# Nanobody substitutions at the surface of an actinomycete integrase

The target is an integrase from Actinomycetes, possibly a single domain of the protein.

Target sequence: MAACKAVRGMTREELLALPVAVDLDTANKALTIGRSTGYALAKRGEYPVTVLKLGNAYRVVTEELHRLLGVTVGGGAGGTGLAA

Starting nanobody, numbered sequentially along the chain: QVQLVESGGGLVQAGGSLRLSCAVSGRTLSIVLVGWFRQAPGKEREFVATIFWRVDVALYADSVKGRFTISRDTAKNMVFLQMNSLKIEDTALYYCAVGELGDREYIDSVEGYSYWGQGTQVTVSS

The predicted pose of the binder on its target:
Amino acid sequence: MAACKAVRGMTREELLALPVAVDLDTANKALTIGRSTGYALAKRGEYPVTVLKLGNAYRVVTEELHRLLGVTVGGGAGGTGLAA
Amino acid sequence: QVQLVESGGGLVQAGGSLRLSCAVSGRTLSIVLVGWFRQAPGKEREFVATIFWRVDVALYADSVKGRFTISRDTAKNMVFLQMNSLKIEDTALYYCAVGELGDREYIDSVEGYSYWGQGTQVTVSS
């Protein structure tokens, strides 16, 4: 009940509202990766999605976050599953 | 509900290899992550590796990086953990776990996963 823990992720609506590209802190929040862990992964080239370095800033394309998390615009994701 | 069944554990000499399997069934449409955790006697369950179900991208705990490989076969609803160069400290009960989009905790923590298997024992001897 008490919300002492930080919210680590984003809602579907928040994910869909992101700009075309986001900074690493925003990507970390979307993927529920801790801040220091996310920076370490990016520096090692091991981040879960493509990280672009523009000057001294890391940038992540929002569509890649959507792809990883299975978030789609509209009703296209209903009933998707692994055929068995 | 999602059901998980681990297999492939056993006794192995240090330096040896094992491959763990996790069969995933039930409501699989909501899966975002499938991961492996382990628990040694008297210790807390700890993160080993996780893989994004929709994209073949993996993350590893530093202690297993370079030695363990997680992989998936979505056609068979299977996730695997190939464990090479095993050490005595790798001895533990290994659990497969599923995380969904609604799980808003860190992906390298137990709280990021809502469905768990029963575990498969890995014992590494000298």

Every structure and outcome here is a computed view of the interface, with no laboratory measurement behind it.

## Aromatic side chains in CDR3 and CDR2

Trial 1 makes Tyr106Gln in the binder's CDR3, and comes out behind the starting design, our initial reference, in the prediction. The tyrosine rests against target Arg8, Ile33 and Gly34, whereas the glutamine variant has no reliable placement. A flexible amide is probably a poor replacement for the broad face of a ring.

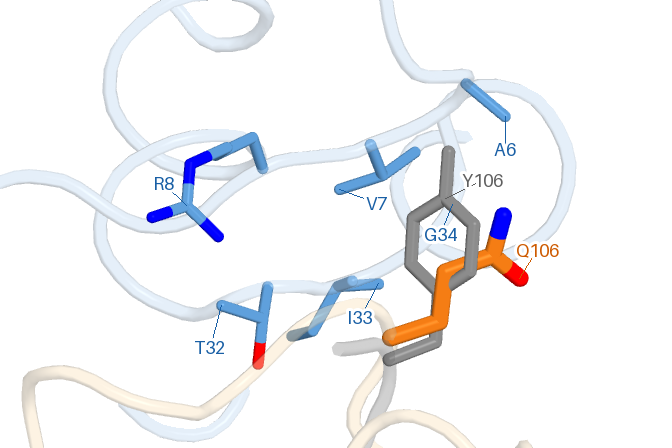
Tyr106Gln near target Arg8, Ile33 and Gly34, with the old side chain gray, the new one orange and target residues blue. Here and below, any dashes link polar atoms that lie close in one sampled model; the text follows the consensus of the predictions, so the two can differ.

Trial 2 combines Leu29Asn and Val32Pro in CDR1 with Phe52Ser in CDR2, and is expected to reduce affinity. In the reference, Leu29 grazes target Leu82, Val32 touches target Leu69, and Phe52 covers target Pro48 and Leu68. The variant cannot be placed with confidence. Loss of hydrophobic surface or a proline-constrained loop could be responsible, but the effects cannot be separated.

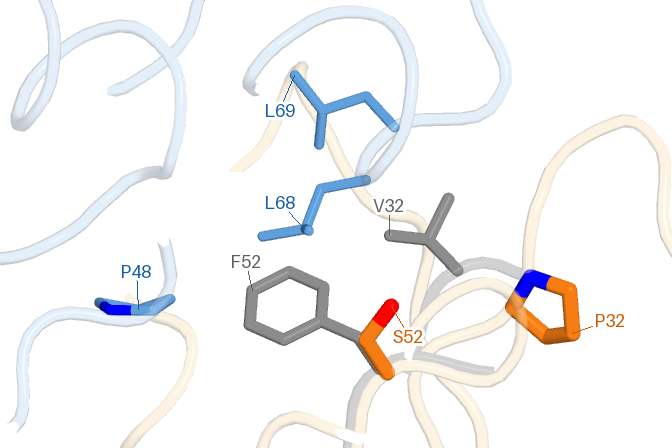
Phe52Ser and Val32Pro, laid onto the reference pose, beside target Pro48, Leu68 and Leu69.

In trial 3, Phe52Leu alone comes out behind in the prediction. The ring's contacts with target Pro48 and Leu68 give way to an uncertain binding arrangement. Since leucine is also hydrophobic, this patch seems to need size or a flat shape as well.

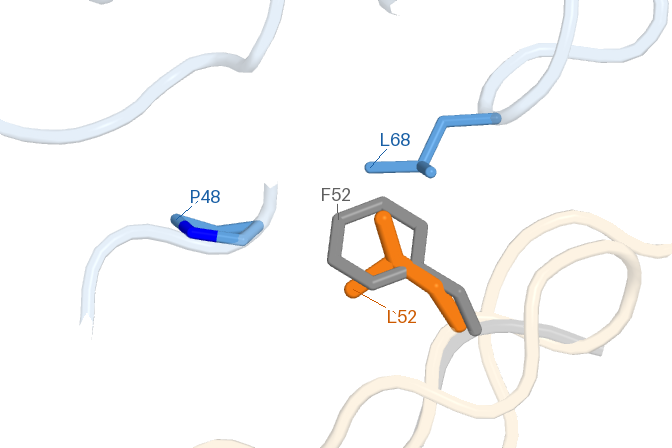
Phe52Leu, overlaid on the reference pose, with target Pro48 and Leu68.

Trial 4 brings together Leu29Ser, Phe52Trp and Val57Lys, and the prediction puts it ahead. Trp52 keeps target Pro48 and Leu68 and also reaches target Ile33. Lys57 lies against Pro48 as the valine did, while Ser29 has no persistent contact. The binder shifts, bringing its Leu59 onto target Thr37. The larger ring is a plausible contributor, though its effect is not isolated. All three substitutions enter the reference.

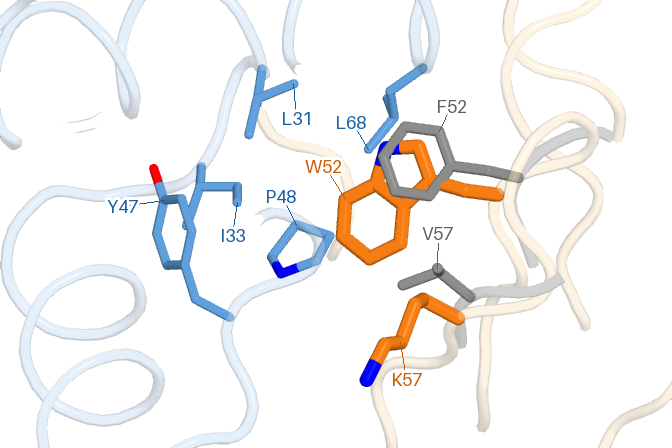
Phe52Trp and Val57Lys among target Leu31, Ile33, Tyr47, Pro48 and Leu68.

Tyr106Ser, in trial 5, is expected to reduce affinity relative to this new reference. Tyrosine sits against target Ile33 and Gly34, but serine only brushes target Thr32 and Gly34. The binder moves, and its Leu59 leaves target Thr37. The ring may therefore help set the orientation of the whole nanobody.

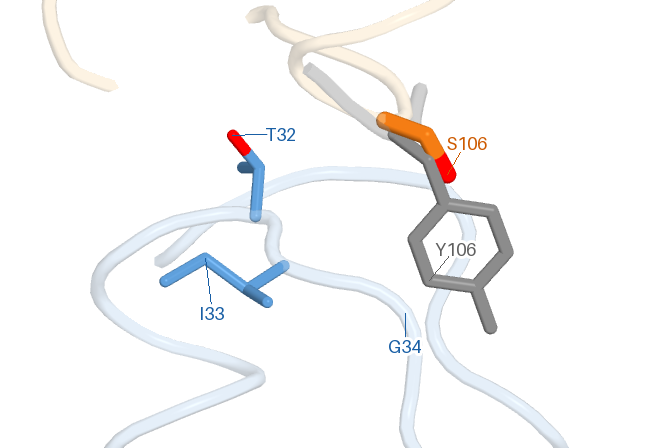
Tyr106Ser next to target Thr32, Ile33 and Gly34.

## CDR1 and the middle of CDR3

Trial 6 pairs Ser30Asn with Leu33Ala in CDR1 and comes out ahead in the prediction. Neither original residue has a lasting target contact. Ala33 has none either, and Asn30 only skims target Arg12. Elsewhere, binder Arg54 gains a hydrogen bond to the backbone of target Leu68, and binder Arg104 meets target Val7. The benefit may be indirect, through the way the loops settle. Both substitutions are carried forward.

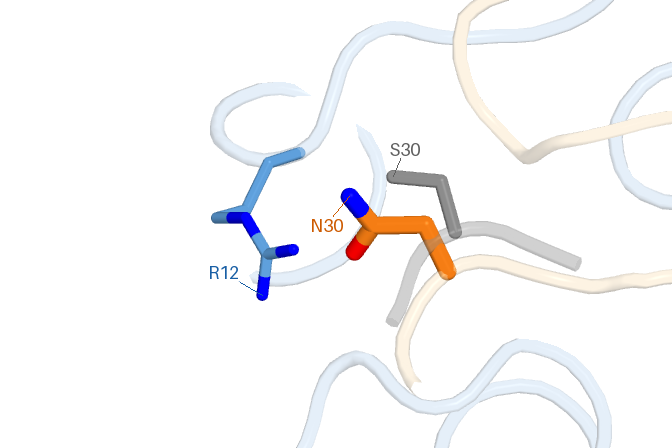
Ser30Asn with target Arg12.

Trial 7 introduces Gly102Glu in CDR3, which is expected to enhance affinity. Neither glycine nor glutamate holds a contact with the target, so direct interactions do not explain the gain. Nearby, binder Arg104 gives up target Val7 and forms a backbone-to-backbone hydrogen bond with target Gly9, while binder Glu105 gains a backbone hydrogen bond to target Thr32. Replacing a flexible glycine may favor a suitable loop shape. Glu102 joins the reference.

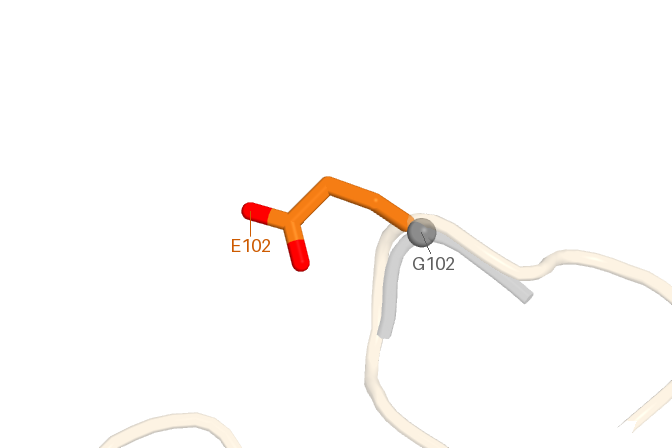
Gly102Glu, with no target residue close enough to be drawn.

With Arg104Leu, trial 8 falls behind in the prediction. Arginine lies along target Gly9, Met10 and Thr11, with its backbone bonded to Gly9. Leucine loses these contacts and touches target Thr32 instead. Leucine could form the same backbone bond in principle, so the long arginine side chain probably helps hold the main chain in position.

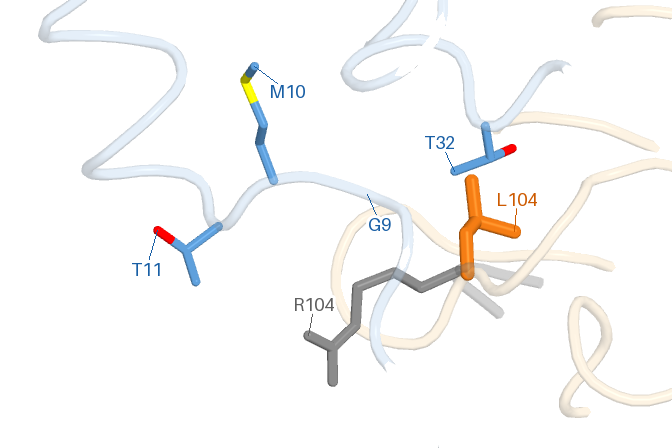
Arg104Leu with target Gly9, Met10, Thr11 and Thr32.

## The CDR3 segment beside target Thr32, and its neighboring loops

Trial 9 combines Leu59Phe in CDR2 with Tyr106Gln, and the pair is expected to reduce affinity. Phe59 touches target Thr37 and Leu41, just as leucine does. The reference's Tyr106 covers target Ala6, Val7, Ile33 and Gly34 and hydrogen-bonds to the Val7 backbone, whereas glutamine makes only glancing contact with target Thr32 and Gly34. Given trial 1, the missing tyrosine is the likelier cause, and the value of Phe59 remains unknown.

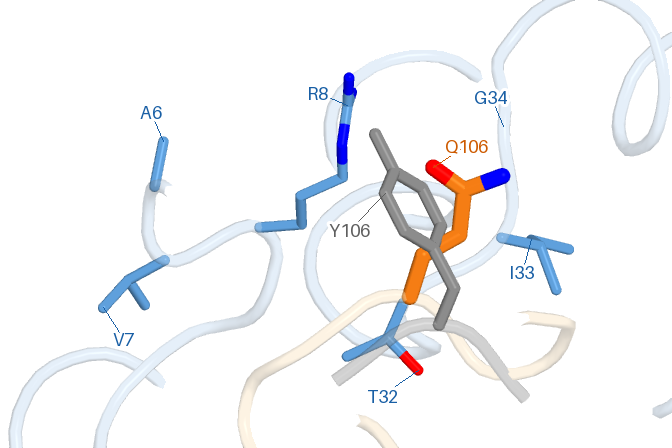
Tyr106Gln amid target Ala6, Val7, Thr32, Ile33 and Gly34.

Ile107Leu, in trial 10, comes out about level in the prediction. Both residues make a backbone-to-backbone hydrogen bond with target Thr32, which suggests that the exact branching of the side chain matters little. Binder Arg54 gains a bond to the backbone of target Leu69, without an evident overall benefit. The reference keeps Ile107.

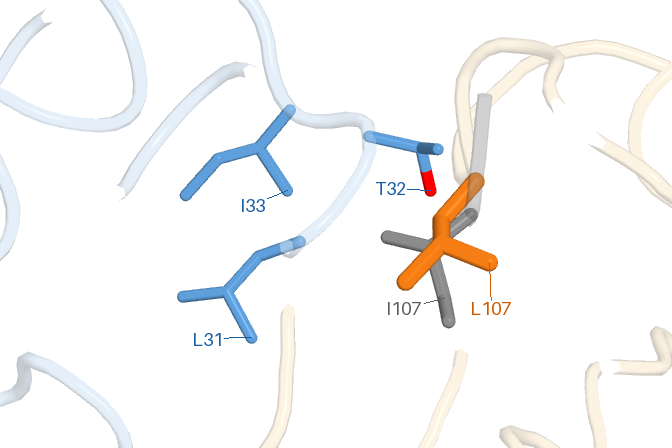
Ile107Leu alongside target Leu31, Thr32 and Ile33.

Trial 11 makes Asn30His, Arg54Lys and Glu105Ile, and lands far behind in the prediction. In the reference, Asn30 lightly touches target Arg12, and Arg54 bonds to the backbone of target Leu68 while resting on Leu68 and Gly70. Glu105 forms a salt bridge with target Arg8 and a backbone hydrogen bond to target Thr32. No dependable arrangement emerges for the variant. Isoleucine cannot form that salt bridge, and lysine offers fewer hydrogen-bonding options than arginine, so either or both may contribute.

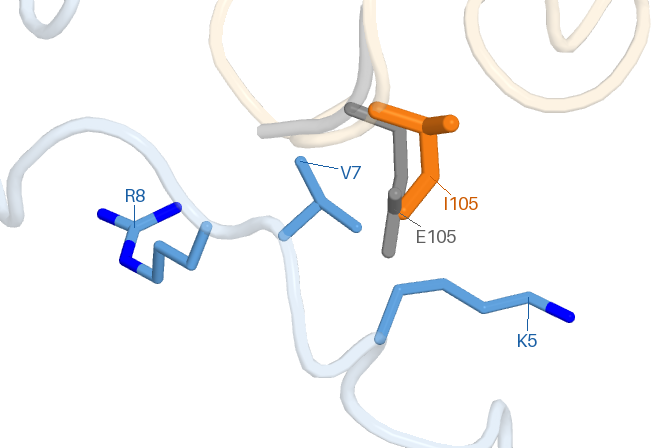
Glu105Ile near target Lys5, Val7 and Arg8.

In trial 12, Tyr106Gly with Ile107Ala is expected to reduce affinity greatly. Glycine loses the tyrosine's contacts with target Ala6, Val7, Ile33 and Gly34, retaining only a faint touch on target Thr32. Binder Leu59 again leaves target Thr37. Ala107 preserves the backbone pairing with Thr32 and adds further hydrogen bonding to it. That pairing is apparently not enough once both side chains are cut back.

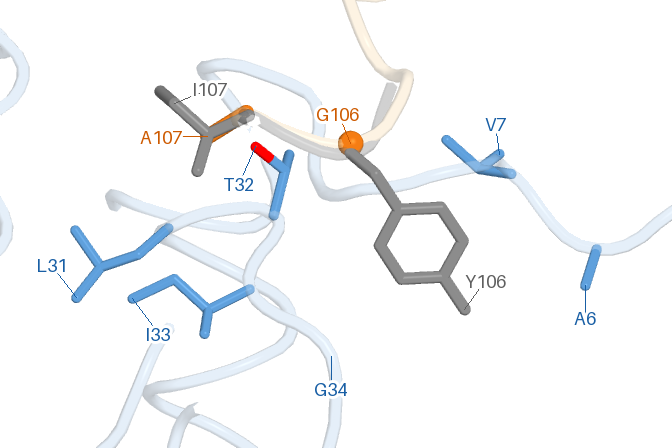
Tyr106Gly and Ile107Ala with target Ala6, Val7, Thr32, Ile33 and Gly34.

Trial 13 tests Ile107Pro, which comes out far behind in the prediction. Proline touches target Thr32 but loses the backbone hydrogen bond that isoleucine, leucine and alanine all make. Its lack of an amide hydrogen and its restricted backbone are likely reasons. The disturbance spreads: binder Arg54 loses its bond to target Leu68, binder Leu59 leaves target Thr37, and binder Arg104 leaves target Thr11.

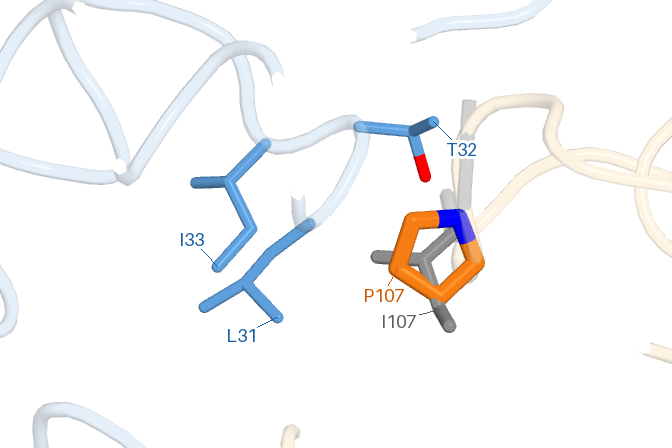
Ile107Pro beside target Leu31, Thr32 and Ile33.

## Around target Leu68 and Thr32

A large reduction in affinity is expected from Arg54Phe, the CDR2 substitution in trial 14. Phenylalanine keeps the arginine's contacts with target Leu68 and Gly70 and adds target Leu69, but the hydrogen bond to the Leu68 backbone disappears. These leucines end a helix, where backbone carbonyls are often free to accept hydrogen bonds. A positively charged donor probably suits that setting better than additional nonpolar surface.

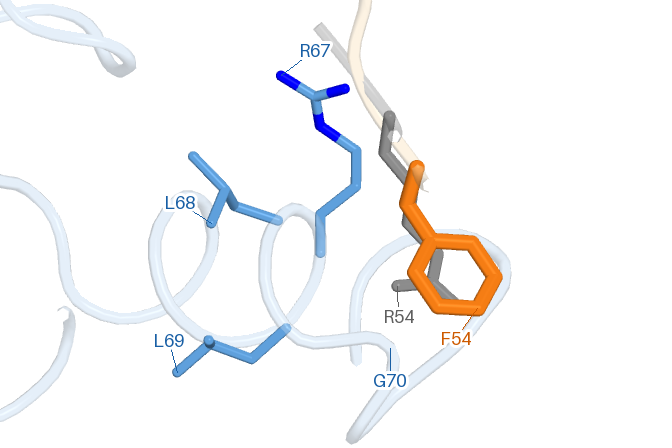
Arg54Phe with target Arg67, Leu68, Leu69 and Gly70.

Trial 15 combines Val32Ile, Arg104Lys and Ile107Glu, and the prediction places it far behind. In the reference, binder Val32 touches target Leu69, Arg104 runs along target Gly9 to Thr11, and Ile107 pairs with the backbone of target Thr32. The variant's position on the target is unresolved. Putting a charge at 107, near nonpolar target Ile33, may be costly, but the two conservative substitutions could also be responsible.

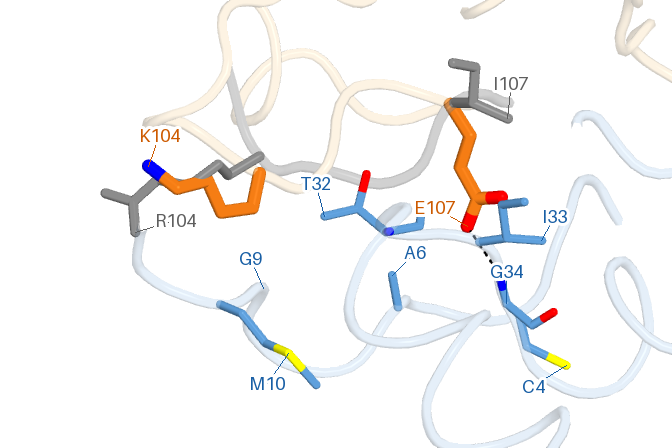
Arg104Lys and Ile107Glu near target Gly9, Met10, Thr32 and Ile33.

Trial 16 makes Gly99Lys in CDR3 and comes out ahead in the prediction. Glycine has no lasting target contact, whereas lysine lies against target Thr32 and hydrogen-bonds to it. Binder Trp52 now reaches target Leu31, and binder Ile107 touches target Ile33. In exchange, binder Arg104 leaves target Thr11 and binder Glu105 loses its backbone bond to Thr32. A long side chain with a polar tip seems well matched to threonine, which offers both a methyl and a hydroxyl group. Lys99 is retained.

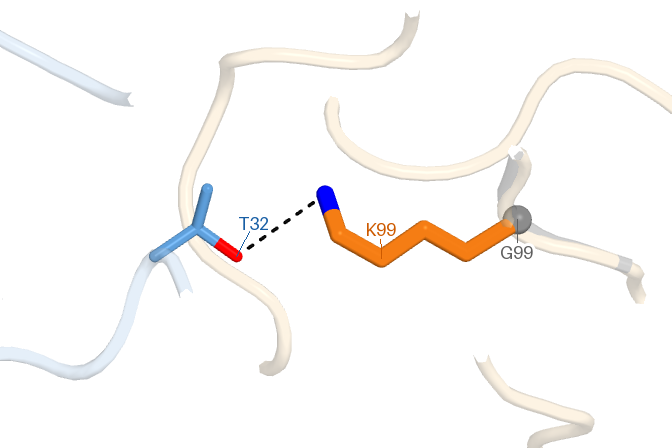
Gly99Lys next to target Thr32.

## The resulting design

The best design carries Leu29Ser, Ser30Asn, Leu33Ala, Phe52Trp, Val57Lys, Gly99Lys and Gly102Glu. It comes out far ahead of the starting nanobody in the prediction, and its interface is modelled with confidence.

Final sequence: QVQLVESGGGLVQAGGSLRLSCAVSGRTSNIVAVGWFRQAPGKEREFVATIWWRVDKALYADSVKGRFTISRDTAKNMVFLQMNSLKIEDTALYYCAVKELEDREYIDSVEGYSYWGQGTQVTVSS

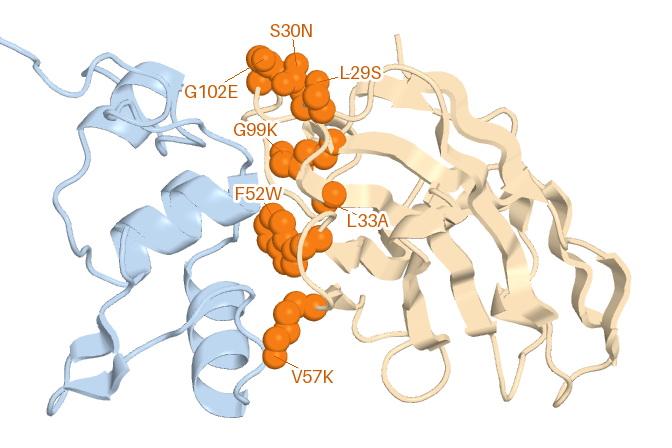
The whole final complex, with the target pale blue, the binder pale orange and side chains that differ from the start shown as orange spheres.

## What this target wants from a binder

The predictions favor large aromatic side chains at binder positions 52 and 106. Trp52 spans target Leu31, Ile33, Pro48 and Leu68, while Tyr106 covers target Arg8, Ile33 and Gly34. Around them, binder Val32, Val55, Lys57, Leu59 and Leu101 supply further packing on target Thr37, Leu41, Pro48, Leu68, Leu69 and Val71, although these positions are not tested individually.

They also favor well-placed polar groups: binder Arg54 at the backbone of target Leu68, Lys99 at target Thr32, and Arg104 along target Gly9 and Met10. Position 107 needs a backbone able to pair with Thr32, and isoleucine and leucine serve about equally. Binder Glu105 complements target Arg8, though it is changed only in combination. Residues outside the contact surface can matter too, as glutamate in place of binder Gly102 shows.

The predictions argue against smaller side chains at 52 or 106, against proline at 107, and against trading arginine for phenylalanine at 54 or leucine at 104. Added hydrophobic contact is favored only so far as the hydrogen bonds to the target's backbone are preserved.